# Antibody candidates against an archaeal formamidopyrimidine-DNA glycosylase domain

Target, formamidopyrimidine-DNA glycosylase catalytic domain-containing protein from Archaea (possibly one domain of it): MPLGDPSGGSFEYTVEGLPESLAGAFIPVRDTGSSSRFYNRVLKMDLVSDDGETAVVGRKGFYLVLRKSQIFGVDTGIILGVDNPYDLHRRFIDEGVVFVRDPLRGPIGVYTSFRDEDGNVLHAVDRRAMGQRVDPPGTETDH

Starting antibody, heavy-chain and light-chain variable domains, each numbered sequentially from its first residue: VH: EVQLVESGGGLVQPGGSLRLSCAASGYTFTSHNIHWVRQAPGKGLEWVGYNYAGEDYTNYNEKFKGRFTISSDKSKNTAYLQMNSLRAEDTAVYYCSRERYPTGFDYWGQGTLVTVSS VL: DIQMTQSPSSLSASVGDRVTITCRASQAISKALAWYQQKPGKAPKLLIYSASSLHTGVPSRFSGSGSGTDFTLTISSLQPEDFATYYCQEDYGTPLTFGQGTKVEIK

Modelled complex:
């Protein structure tokens, strides 16, 4: 029979304990205020909290955790599902966002890759094409 | 030419409601955010919030959340500010303006006056 | 909320004068600051964004500087059309906040 969390919290133990979802990802940033402004204005993510060392931004049930760090400008590996990577690319170019991969077909559909203000790389994929598109085997770049 | 035109202002009693409109033209409506800013007579500027019509996303000044609702209809290129439970201190000229990161508010409407008085 | 304090609240100057208006933020805001000009009965007009970037069509006599907490708008040679109220605005926090304004009057 599960009991409350041994550390004194309100959690109840269960026999399962497996991951229920992918809740978020960490992103190293120079300044949490400047970074959360970018994610709000460009990606429409709500600021949840910011204590000057860590900011949390959220959208549609997922979170990004912006951590102040001396090392930033990394490939985060984050893949955002979007309705149309070509439209995202066009809009972000107009906002001065730097792209490192234009929208092109790949193994999981059309995707594109861009940098935030600290040079971190994020990716955006056609959310409807996962597992449904079949591209020819080949190089990293298709024409 | 980029134009923003506010409408819907007028005289209303305390506790009343008004809906303001911001009709946009001369640019792609979903390329920018639309902000609402108010200015009480003889006073400075106060930010209300913004809407992004491409996703119907809204971000509020917490002071107004619950009484004011910001929205848009991209088929009409129009942003809206619904104001409820109006008080005398809500008397102001209400402006809409557009913004695209990282620039400031580059175009503004002429403003529409809301007067809350019994 | 971030408090934006402008100095002075008003000033009188003559055409041709160099005018300096300062804006101080209650916390560091990097370069996330804009300047607006407003004339009576008119909407504000963007002059400067990101502390020092001149908006398209704004005369080069306007310039902005600063980072962190202290920012300055400078008009190098005041013209008759520059008599107005000037506002700074931080574009860093939520809510976005404006300074109280600086009225520039003809001497």
């Amino acid at each position: 029979m599960p009991l409350g969390d041994p550390s004194g919290g309100s959690f109840e133990y269960t026999v399962e304990g497996l991951p229920e979802s992918l809740a978020g990802a960490f992103i190293p940033v120079r300044d949490t205020g400047s970074s959360s402004r970018f994610y709000n204005r460009v990606l429409k993510m709500d600021l949840v909290s910011d204590d000057g060392e860590t900011a949390v931004v959220g959208r549609k049930g997922f979170y990004l955790v912006l951590r102040k760090s001396q090392i930033f400008g990394v490939d985060t590996g984050i893949i955002l599902g979007v309705d149309n990577p070509y439209d995202l690319h066009r809009r972000f170019i107009d906002e001065g966002v730097v792209f490192v991969r234009d929208p092109l077909r790949g193994p999981i559909g059309v995707y594109t890759s861009f940098r935030d203000e600290d040079g971190n790389v994020l990716h955006a994929v056609d959310r409807r094409a996962m597992g449904q598109r079949v591209d020819p085997p080949g190089t990293e770049t298709d024409h | 030419e980029v134009q923003l035109v506010e409408s819907g202002g007028g005289l209303v009693q305390p506790g009343g409601s008004l809906r303001l409109s911001c009709a946009a033209s001369g640019y792609t409506f979903t390329s920018h955010n639309i902000h609402w800013v108010r200015q009480a007579p003889g006073k400075g500027l106060e930010w209300v919030g913004y809407n992004y019509a491409g996703e119907d996303y809204t971000n509020y000044n917490e002071k107004f959340k619950g009484r004011f609702t910001i929205s848009s209809d991209k088929s009409k290129n129009t942003a809206y500010l619904q104001m409820n439970s109006l008080r005398a201190e809500d008397t102001a000229v209400y402006y809409c303006s557009r913004e695209r990161y990282p620039t400031g508010f580059d175009y503004w409407g002429q403003g529409t006056l809301v007067t809350v008085s019994s | 909320d971030i408090q934006m304090t402008q100095s002075p609240s008003s000033l009188s100057a003559s055409v041709g004068d160099r005018v300096t208006i300062t804006c101080r933020a209650s916390q560091a805001i990097s370069k996330a600051l804009a300047w607006y000009q407003q004339k009576p009965g008119k909407a504000p007009k963007l002059l400067i964004y990101s502390a020092s970037s001149l908006h398209t069509g704004v005369p080069s006599r306007f310039s902005g500087s600063g980072s962190g907490t202290d920012f300055t708008l400078t008009i190098s040679s005041l013209q008759p059309e520059d008599f107005a109220t000037y506002y700074c605005q931080e574009d860093y926090g939520t809510p976005l906040t404006f300074g109280q304004g600086t009225k520039v009057e003809i001497k």

Nobody has measured how tightly any of these antibodies binds; the structures and the binding outcomes alike are computed predictions.

## CDR-H2 and the neighbouring loops

The first candidate carries two heavy-chain CDR-H2 substitutions, E55Q and Y57R. In the baseline, E55 forms salt bridges with target R59 and K60, while Y57 hydrogen-bonds to target N40 and D46 and lies against K44 and D46. Relative to the baseline, the pair is predicted to make the interaction with the target far weaker, so the baseline stands. The model no longer places the complex reliably, and new contacts cannot be read. A likely factor is charge: Q55 cannot form the salt bridges, and R57 puts a positive charge near target K44.

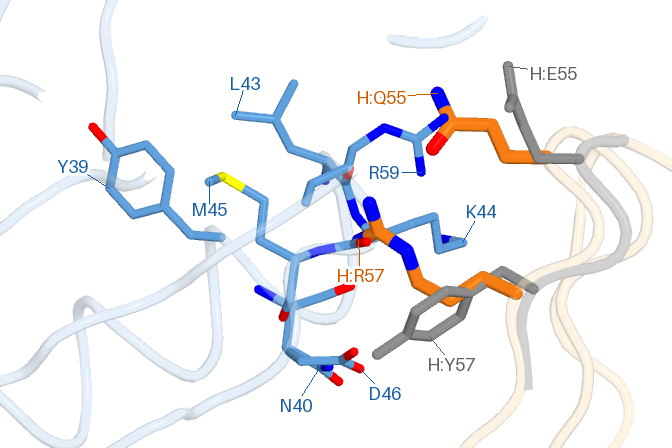
Heavy-chain Y57R and E55Q near target N40, K44, D46 and R59, with the old side chains gray, the new ones orange, the target's residues blue, and the variant laid onto the earlier design's pose. In every panel, a dashed line is a polar contact in that particular model; the text follows the consensus of the predictions, so the two can differ.

The next candidate combines heavy-chain N33E in CDR-H1, Y52F in CDR-H2 and P102I in CDR-H3. N33 hydrogen-bonds to target K44, Y52 sits against the same lysine, and P102 only grazes target R37 and E95. The predicted outcome of the trio is a strongly destabilized complex with the target, and the baseline is kept. Again the pose is too uncertain to show what replaces the old contacts. An acid at 33 could in principle suit K44, so simple charge matching does not explain the result, and the three changes cannot be separated.

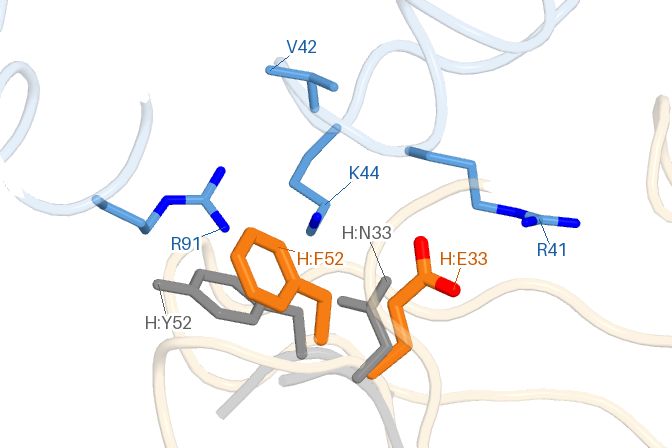
Heavy-chain Y52F and N33E near target R41, K44 and R91, with the variant laid onto the earlier design's pose.

Another candidate joins heavy-chain Y57S and R100Y with light-chain Y92F. Y57 makes the N40, K44 and D46 contacts already described. R100, in CDR-H3, lies against target D94 and E95. Light-chain Y92, in CDR-L3, hydrogen-bonds to target D31 and rests on G33. The predicted binding call against the target is a large loss, and nothing is carried forward. No dependable pose emerges. Serine is much smaller than tyrosine, Y100 lacks arginine's charge beside two acids, and F92 has no hydroxyl for D31; any of these may contribute.

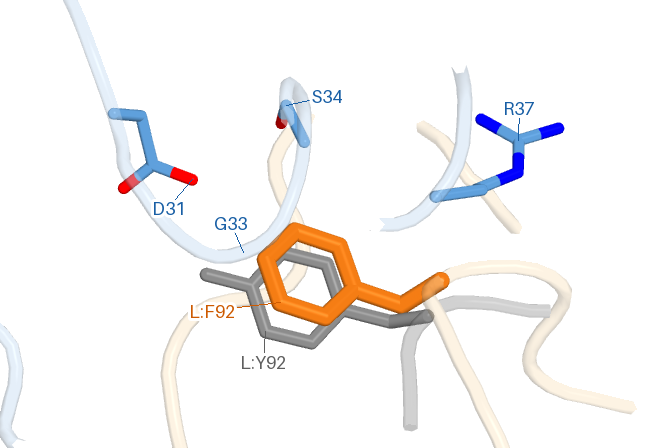
Light-chain Y92F near target D31, G33, S34 and R37, with the variant laid onto the earlier design's pose.

Light-chain Y92F also appears in the next candidate, now with heavy-chain Y50D and Y57F. Y50 hydrogen-bonds to both the side chain and the backbone of target N40 and lies against R41 and K44. Against the target, the combination is expected to make for a much worse binder, and the baseline remains. The new side chains have no trustworthy placement. All three changes remove a tyrosine hydroxyl, and D50 also gives up the aromatic ring, so lost hydrogen bonding is a reasonable but unproven explanation.

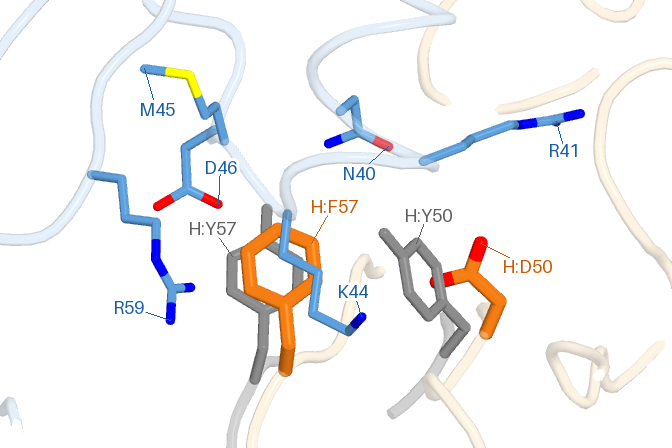
Heavy-chain Y57F and Y50D near target N40, R41, K44 and D46.

A single substitution follows: heavy-chain E55D, at the residue that forms salt bridges with target R59 and K60. The E55D variant looks, by prediction, like a better binder than the baseline, and it becomes the new baseline. D55 keeps the salt bridge with R59, though the one with K60 is absent from this model. Elsewhere, heavy-chain N33 gains a hydrogen bond to the backbone of target R41, heavy-chain Y101 gains one to R37, and light-chain L96 settles against R41, while R100 loses its packing against D94 and E95. The shorter acid preserves the useful charge and may let neighbouring residues settle better.

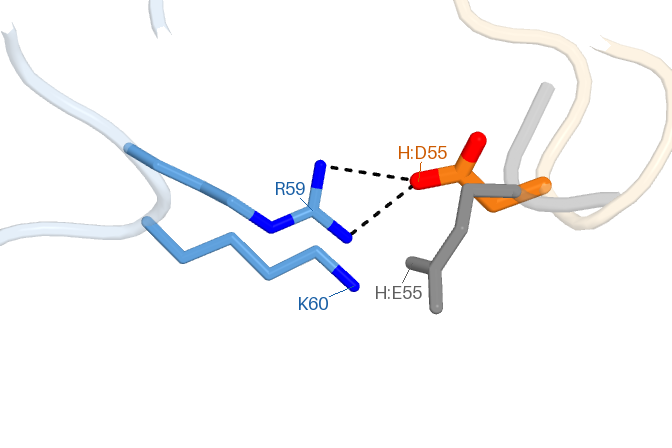
Heavy-chain E55D near target R59 and K60.

From this baseline, a candidate takes heavy-chain T30L and Y52E with light-chain Y92P. T30 makes only slight contact with target R91. Y52 lies against K44 and now also hydrogen-bonds to R91. Light-chain Y92 hydrogen-bonds to D31 and rests on D31, G33 and S34. There is reason to expect, from the predictions, that the trio makes binding to the target much weaker; it is not adopted. The pose is unreliable. P92 cannot replace tyrosine's side-chain hydrogen bond, a plausible part of the loss, whereas E52 near two basic residues is not an obvious charge clash.

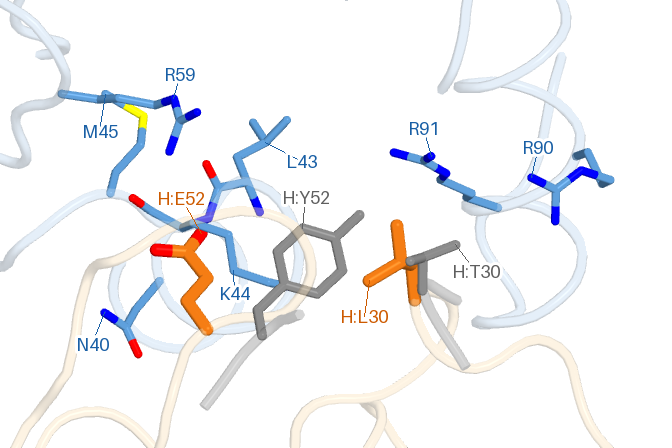
Heavy-chain Y52E and T30L near target K44, R90 and R91, with the variant laid onto the earlier design's pose.

## The CDR-H3 tip and CDR-H1

Heavy-chain R100K is paired with light-chain G93S. In the current baseline, R100 makes only light contact with target D94, E95 and G96, and G93 has no steady contact. Relative to the baseline, the pair is predicted to make the interaction with the target stronger, and both substitutions are carried forward. K100 grazes D94 alone, S93 still has no steady contact, and heavy-chain H32 now lies against D94. Lysine retains a positive charge near the acids, but these contacts do not really explain the gain or divide it between the two changes.

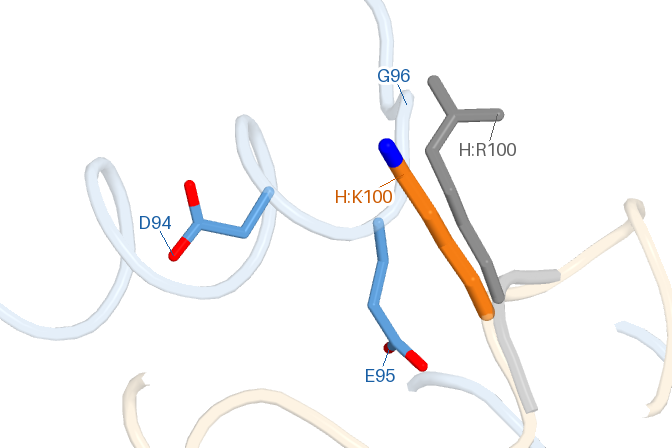
Heavy-chain R100K near target D94, E95 and G96.

Next comes heavy-chain H32Y alone, in CDR-H1, where H32 lies against target D94. The predicted outcome of H32Y is a destabilized complex with the target, a plain loss, so histidine stays. Y32 touches D94 only lightly, and the hydrogen bond from neighbouring S31 to D94 disappears. The thinner contact with this acid may contribute, though it is a small change on which to rest the whole result.

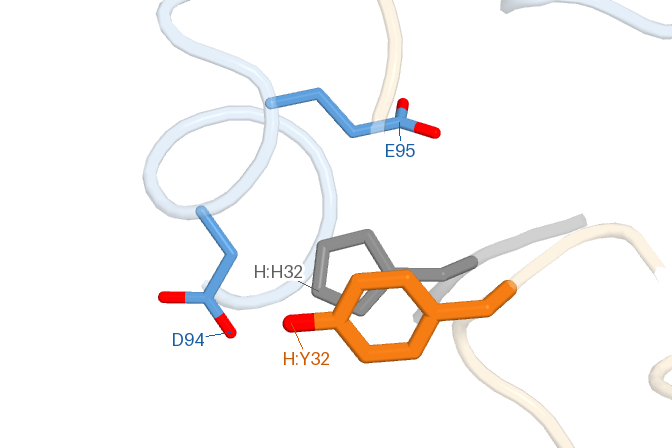
Heavy-chain H32Y near target D94 and E95.

Heavy-chain T28E and Y101K come together in the following candidate. T28 only brushes target R90. Y101, in CDR-H3, hydrogen-bonds to R37 and E117 and lies against R37, F38, R41, V42 and E117. The predicted binding call for the pair against the target is a large loss, and the baseline is retained. New contacts cannot be read with confidence. K101 lacks the aromatic ring and brings positive charge near R37 and R41, a likely source of trouble, although T28E is not tested separately.

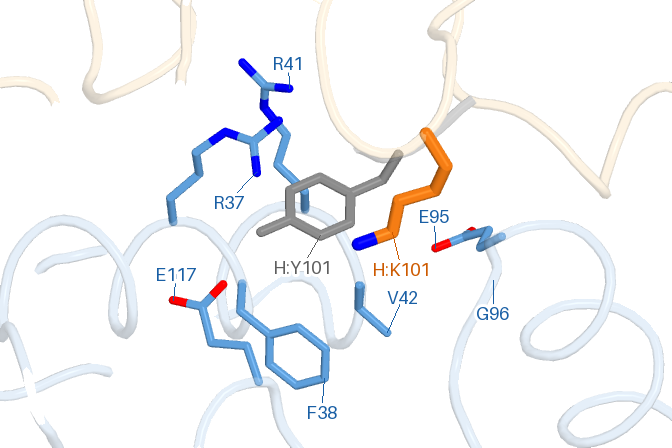
Heavy-chain Y101K near target R37, F38, R41, V42 and E117.

H32Y returns with heavy-chain S31G. S31 hydrogen-bonds to target R90 and D94 and also lies against D94, beside H32's own contact there. Against the target, the two substitutions are expected to make for a worse binder, again a plain loss, and neither is kept. Neither new residue holds a steady target contact. Y50 gains packing against K44 and K100 against D94, but N33 loses its hydrogen bond to the backbone of R41 and E99 its packing against R41. G31 has no side chain to replace serine's hydrogen bonds, which may add to the effect of H32Y, already a loss alone.

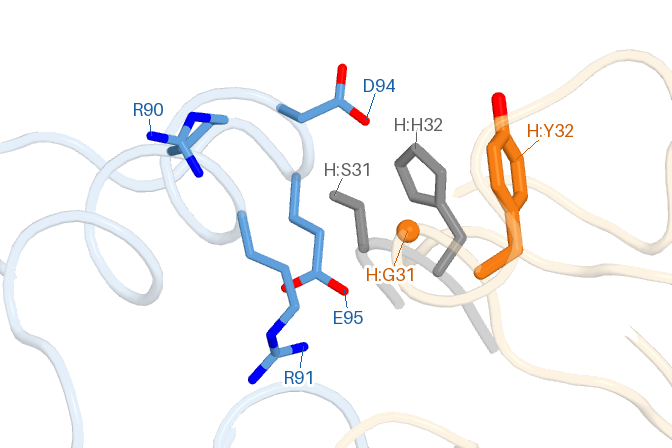
Heavy-chain S31G and H32Y near target R90, R91, D94 and E95.

## CDR-H2 with its outer neighbours

Back in CDR-H2, a candidate combines heavy-chain Y50R and D55I. Y50 hydrogen-bonds to the side chain and backbone of target N40 and lies against R41; D55 now forms salt bridges with both R59 and K60. The double variant looks, by prediction, like a far worse binder than the baseline, which is unchanged. Its pose is not dependable. R50 adds positive charge near R41 and K44, while I55 offers none of the negative charge that R59 and K60 meet in aspartate. Both probably matter, in unknown proportion.

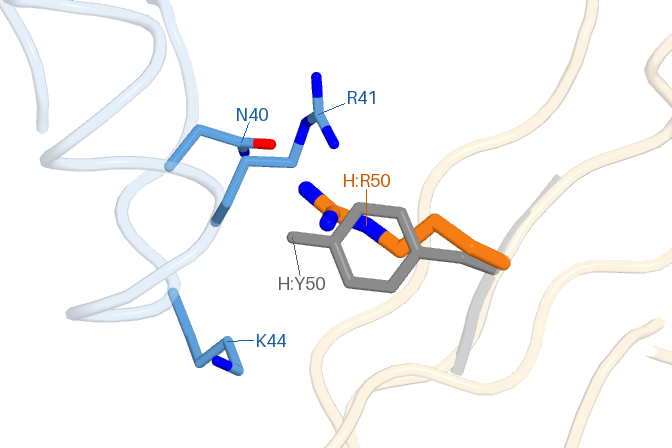
Heavy-chain Y50R near target N40, R41 and K44, with the variant laid onto the earlier design's pose.

Three heavy-chain substitutions come next: N33T, Y50W and D55L. N33 hydrogen-bonds to target K44 and to the backbone of R41, Y50 contacts N40 and R41, and D55 holds R59 and K60. There is reason to expect, from the predictions, that this set makes binding to the target much weaker, so it is set aside. This time contacts can be read: T33 grazes K44, W50 lies against K44, and L55 lies against K44 and R59. K100 gains packing on D94, but S31 and H32 lose their contacts with that residue and E99 its packing on R41. Nonpolar contact seems a poor substitute for the lost hydrogen bonds and salt bridges.

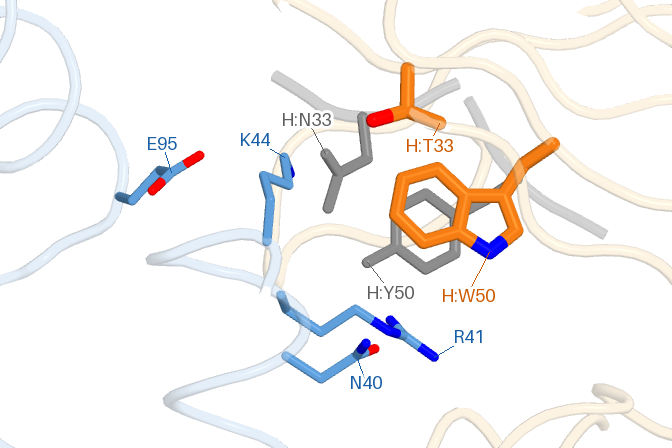
Heavy-chain Y50W and N33T near target N40, R41, K44 and E95.

Heavy-chain Y57I and N59F are then combined with light-chain S30R. Y57 has its hydrogen bonds to target N40 and D46, N59 lightly touches the same two residues, and S30 grazes S34. Relative to the baseline, the trio is predicted to make the interaction with the target far weaker, and the baseline holds. I57 reaches only K44, F59 lies against K44 and D46, and R30 forms a salt bridge with D31. S31 gains contact with R91, while H32 loses D94 and E99 loses its packing on R41. The new salt bridge evidently does not offset the other changes; I57 cannot make tyrosine's side-chain hydrogen bonds, a likely cost.

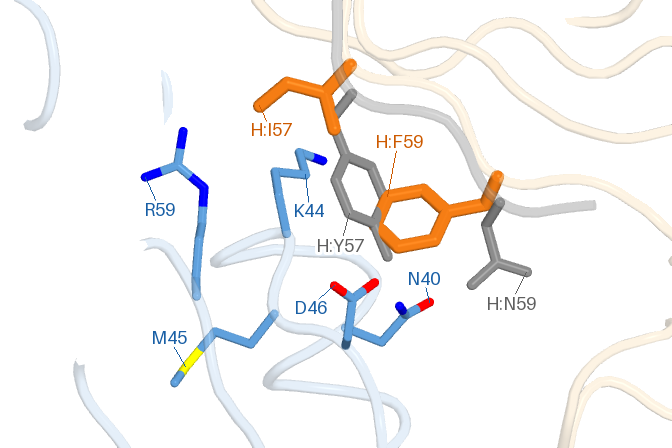
Heavy-chain Y57I and N59F near target N40, K44, D46 and R59.

## CDR-H1, the CDR-H3 tip and the light chain

The heavy-chain trio S31P, H35G and K100I follows. S31 hydrogen-bonds to target R90 and D94, H35 has no steady target contact, and K100 lightly touches D94. The predicted outcome is a strongly destabilized complex with the target, and all three are dropped. The pose cannot be trusted for detail. P31 cannot replace serine's side-chain hydrogen bonds, and I100 removes a positive charge near D94. The role of H35G is unclear from the contacts.

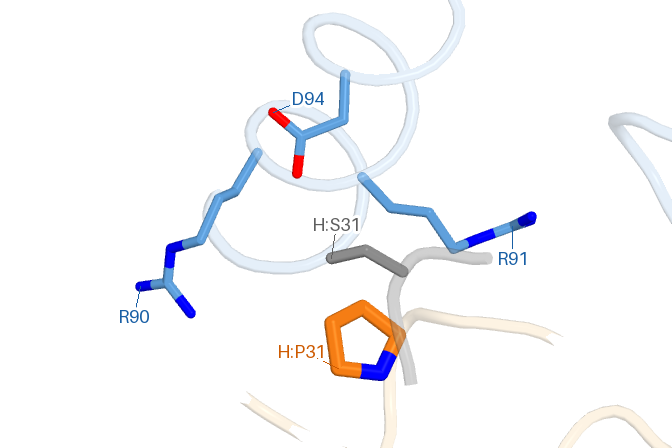
Heavy-chain S31P near target R90, R91 and D94.

H32Y appears once more, now with light-chain S53N and P95K. H32 lies against target D94; neither light-chain residue has a steady target contact. The predicted binding call for the trio against the target is a gain, and all three substitutions enter the baseline. Y32 only grazes D94, and N53 and K95 still make no steady contact. Heavy-chain Y50 gains packing on N40, light-chain D91 on R37 and light-chain Y92 on D31, while L96 loses R41. Since H32Y alone is a predicted loss, the gain appears to depend on the light-chain changes, but the contacts do not show how.

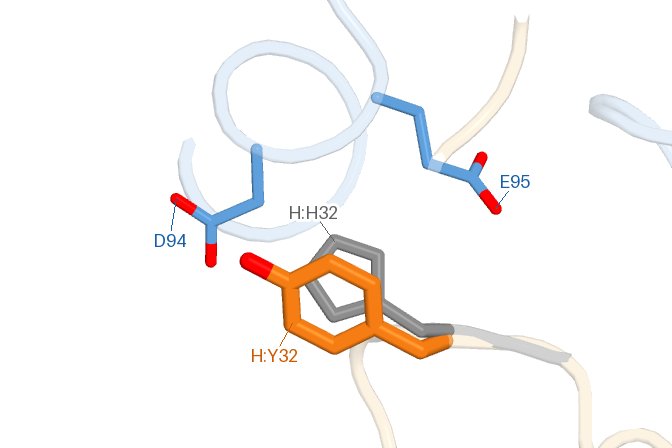
Heavy-chain H32Y near target D94 and E95.

A further candidate has heavy-chain Y52F and D55S with light-chain L96F. Y52 lies against target K44 and hydrogen-bonds to R91, D55 forms salt bridges with R59 and K60, and L96 grazes R41. Against the target, the trio is predicted to make for an essentially unchanged binder, and the baseline stays. F52 lies against K44 and R91, S55 touches K44 and R59 lightly, and F96 lies against R41. K100 gains a salt bridge with D94 and packing on D94 and E95, while N33 loses its hydrogen bond to the R41 backbone and Y50 its packing on N40 and R41. Gains and losses may roughly cancel.

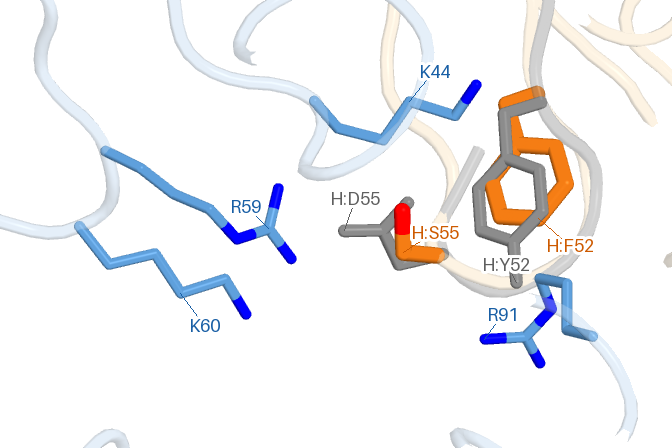
Heavy-chain Y52F and D55S near target K44, R59, K60 and R91.

Heavy-chain K100L and Y101H are joined by light-chain Y92K. K100 grazes target D94; Y101 lies against R37, F38, R41, V42 and E117 and hydrogen-bonds to E117; Y92 hydrogen-bonds to D31 and rests on D31 and G33. The variant looks, by prediction, like a far worse binder than the baseline and is not carried forward. No reliable new contacts are available. H101 is smaller than tyrosine and may fill its broad contact area less well, while L100 gives up a positive charge near D94. The individual costs remain unresolved.

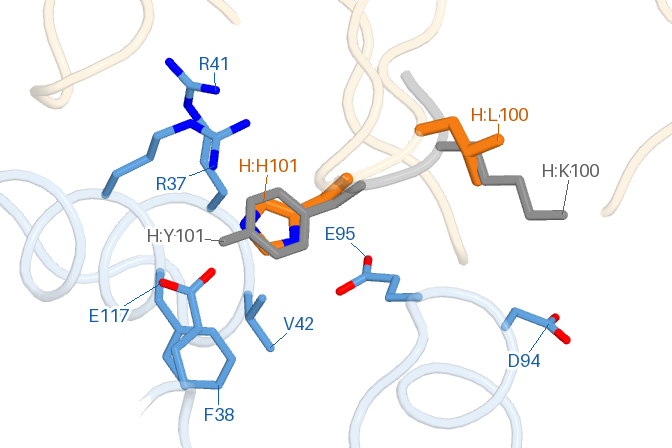
Heavy-chain Y101H and K100L near target R37, R41, D94, E95 and E117.

## The assembled interface

The best design overall carries heavy-chain H32Y, E55D and R100K with light-chain S53N, G93S and P95K. It is predicted to bind far better than the starting antibody, and its modelled interface is confident. Light-chain S93 now makes a backbone-to-backbone hydrogen bond with target G33, and T94 lies against S36, N40 and L47.

Best design, heavy-chain and light-chain variable domains: VH: EVQLVESGGGLVQPGGSLRLSCAASGYTFTSYNIHWVRQAPGKGLEWVGYNYAGDDYTNYNEKFKGRFTISSDKSKNTAYLQMNSLRAEDTAVYYCSREKYPTGFDYWGQGTLVTVSS VL: DIQMTQSPSSLSASVGDRVTITCRASQAISKALAWYQQKPGKAPKLLIYSASNLHTGVPSRFSGSGSGTDFTLTISSLQPEDFATYYCQEDYSTKLTFGQGTKVEIK

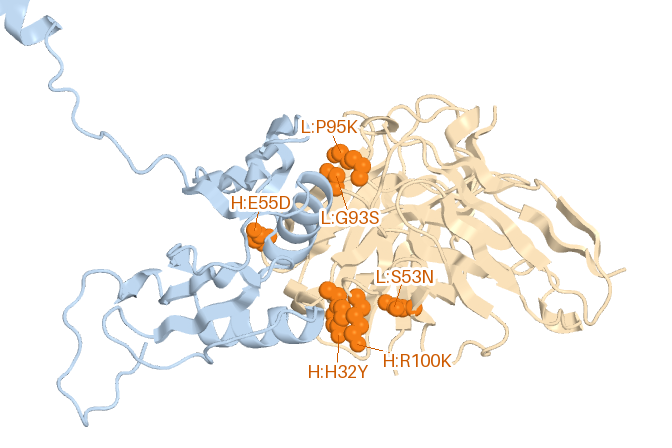
The whole final complex, with the target pale blue, the antibody pale orange, and the side chains that differ from the start shown as orange spheres.

## What this target wants from a binder

The predictions favor tyrosines that combine an aromatic face with a hydrogen-bonding hydroxyl. Heavy-chain Y50 and Y57 serve target N40, K44 and D46; heavy-chain Y101 covers R37 through V42 and E117; light-chain Y92 meets D31 and G33. Every replacement tried at these four positions coincides with a large predicted loss, though always alongside other changes. Heavy-chain Y52 is less strict: phenylalanine appears in one large loss and one neutral combination.

Target R59 and K60 favor an acid at heavy-chain 55. Aspartate is the one choice there supported by a substitution tested alone. Glutamine, isoleucine and leucine appear only in losing combinations, while serine is tolerated in one. Heavy-chain E99 and light-chain D91 form salt bridges with the basic R37 and R41 region; neither is varied, so keeping them is prudent rather than proven. Heavy-chain N33 is best kept as a small polar residue that can hydrogen-bond to K44 and the R41 backbone, with the caveat that its replacements are also tested only in company.

Near D94 and E95, the predictions favor a basic residue at heavy-chain 100, with lysine present in both later gains, and serine at 31. Position 32 depends on context: tyrosine loses alone but belongs to the best design. What to avoid is extra positive charge facing R37, R41 and K44, and greasy side chains in place of the polar groups that meet N40, D46, R59 and K60. The light-chain changes at 53, 93 and 95 are worth keeping together, since their separate contributions are unknown.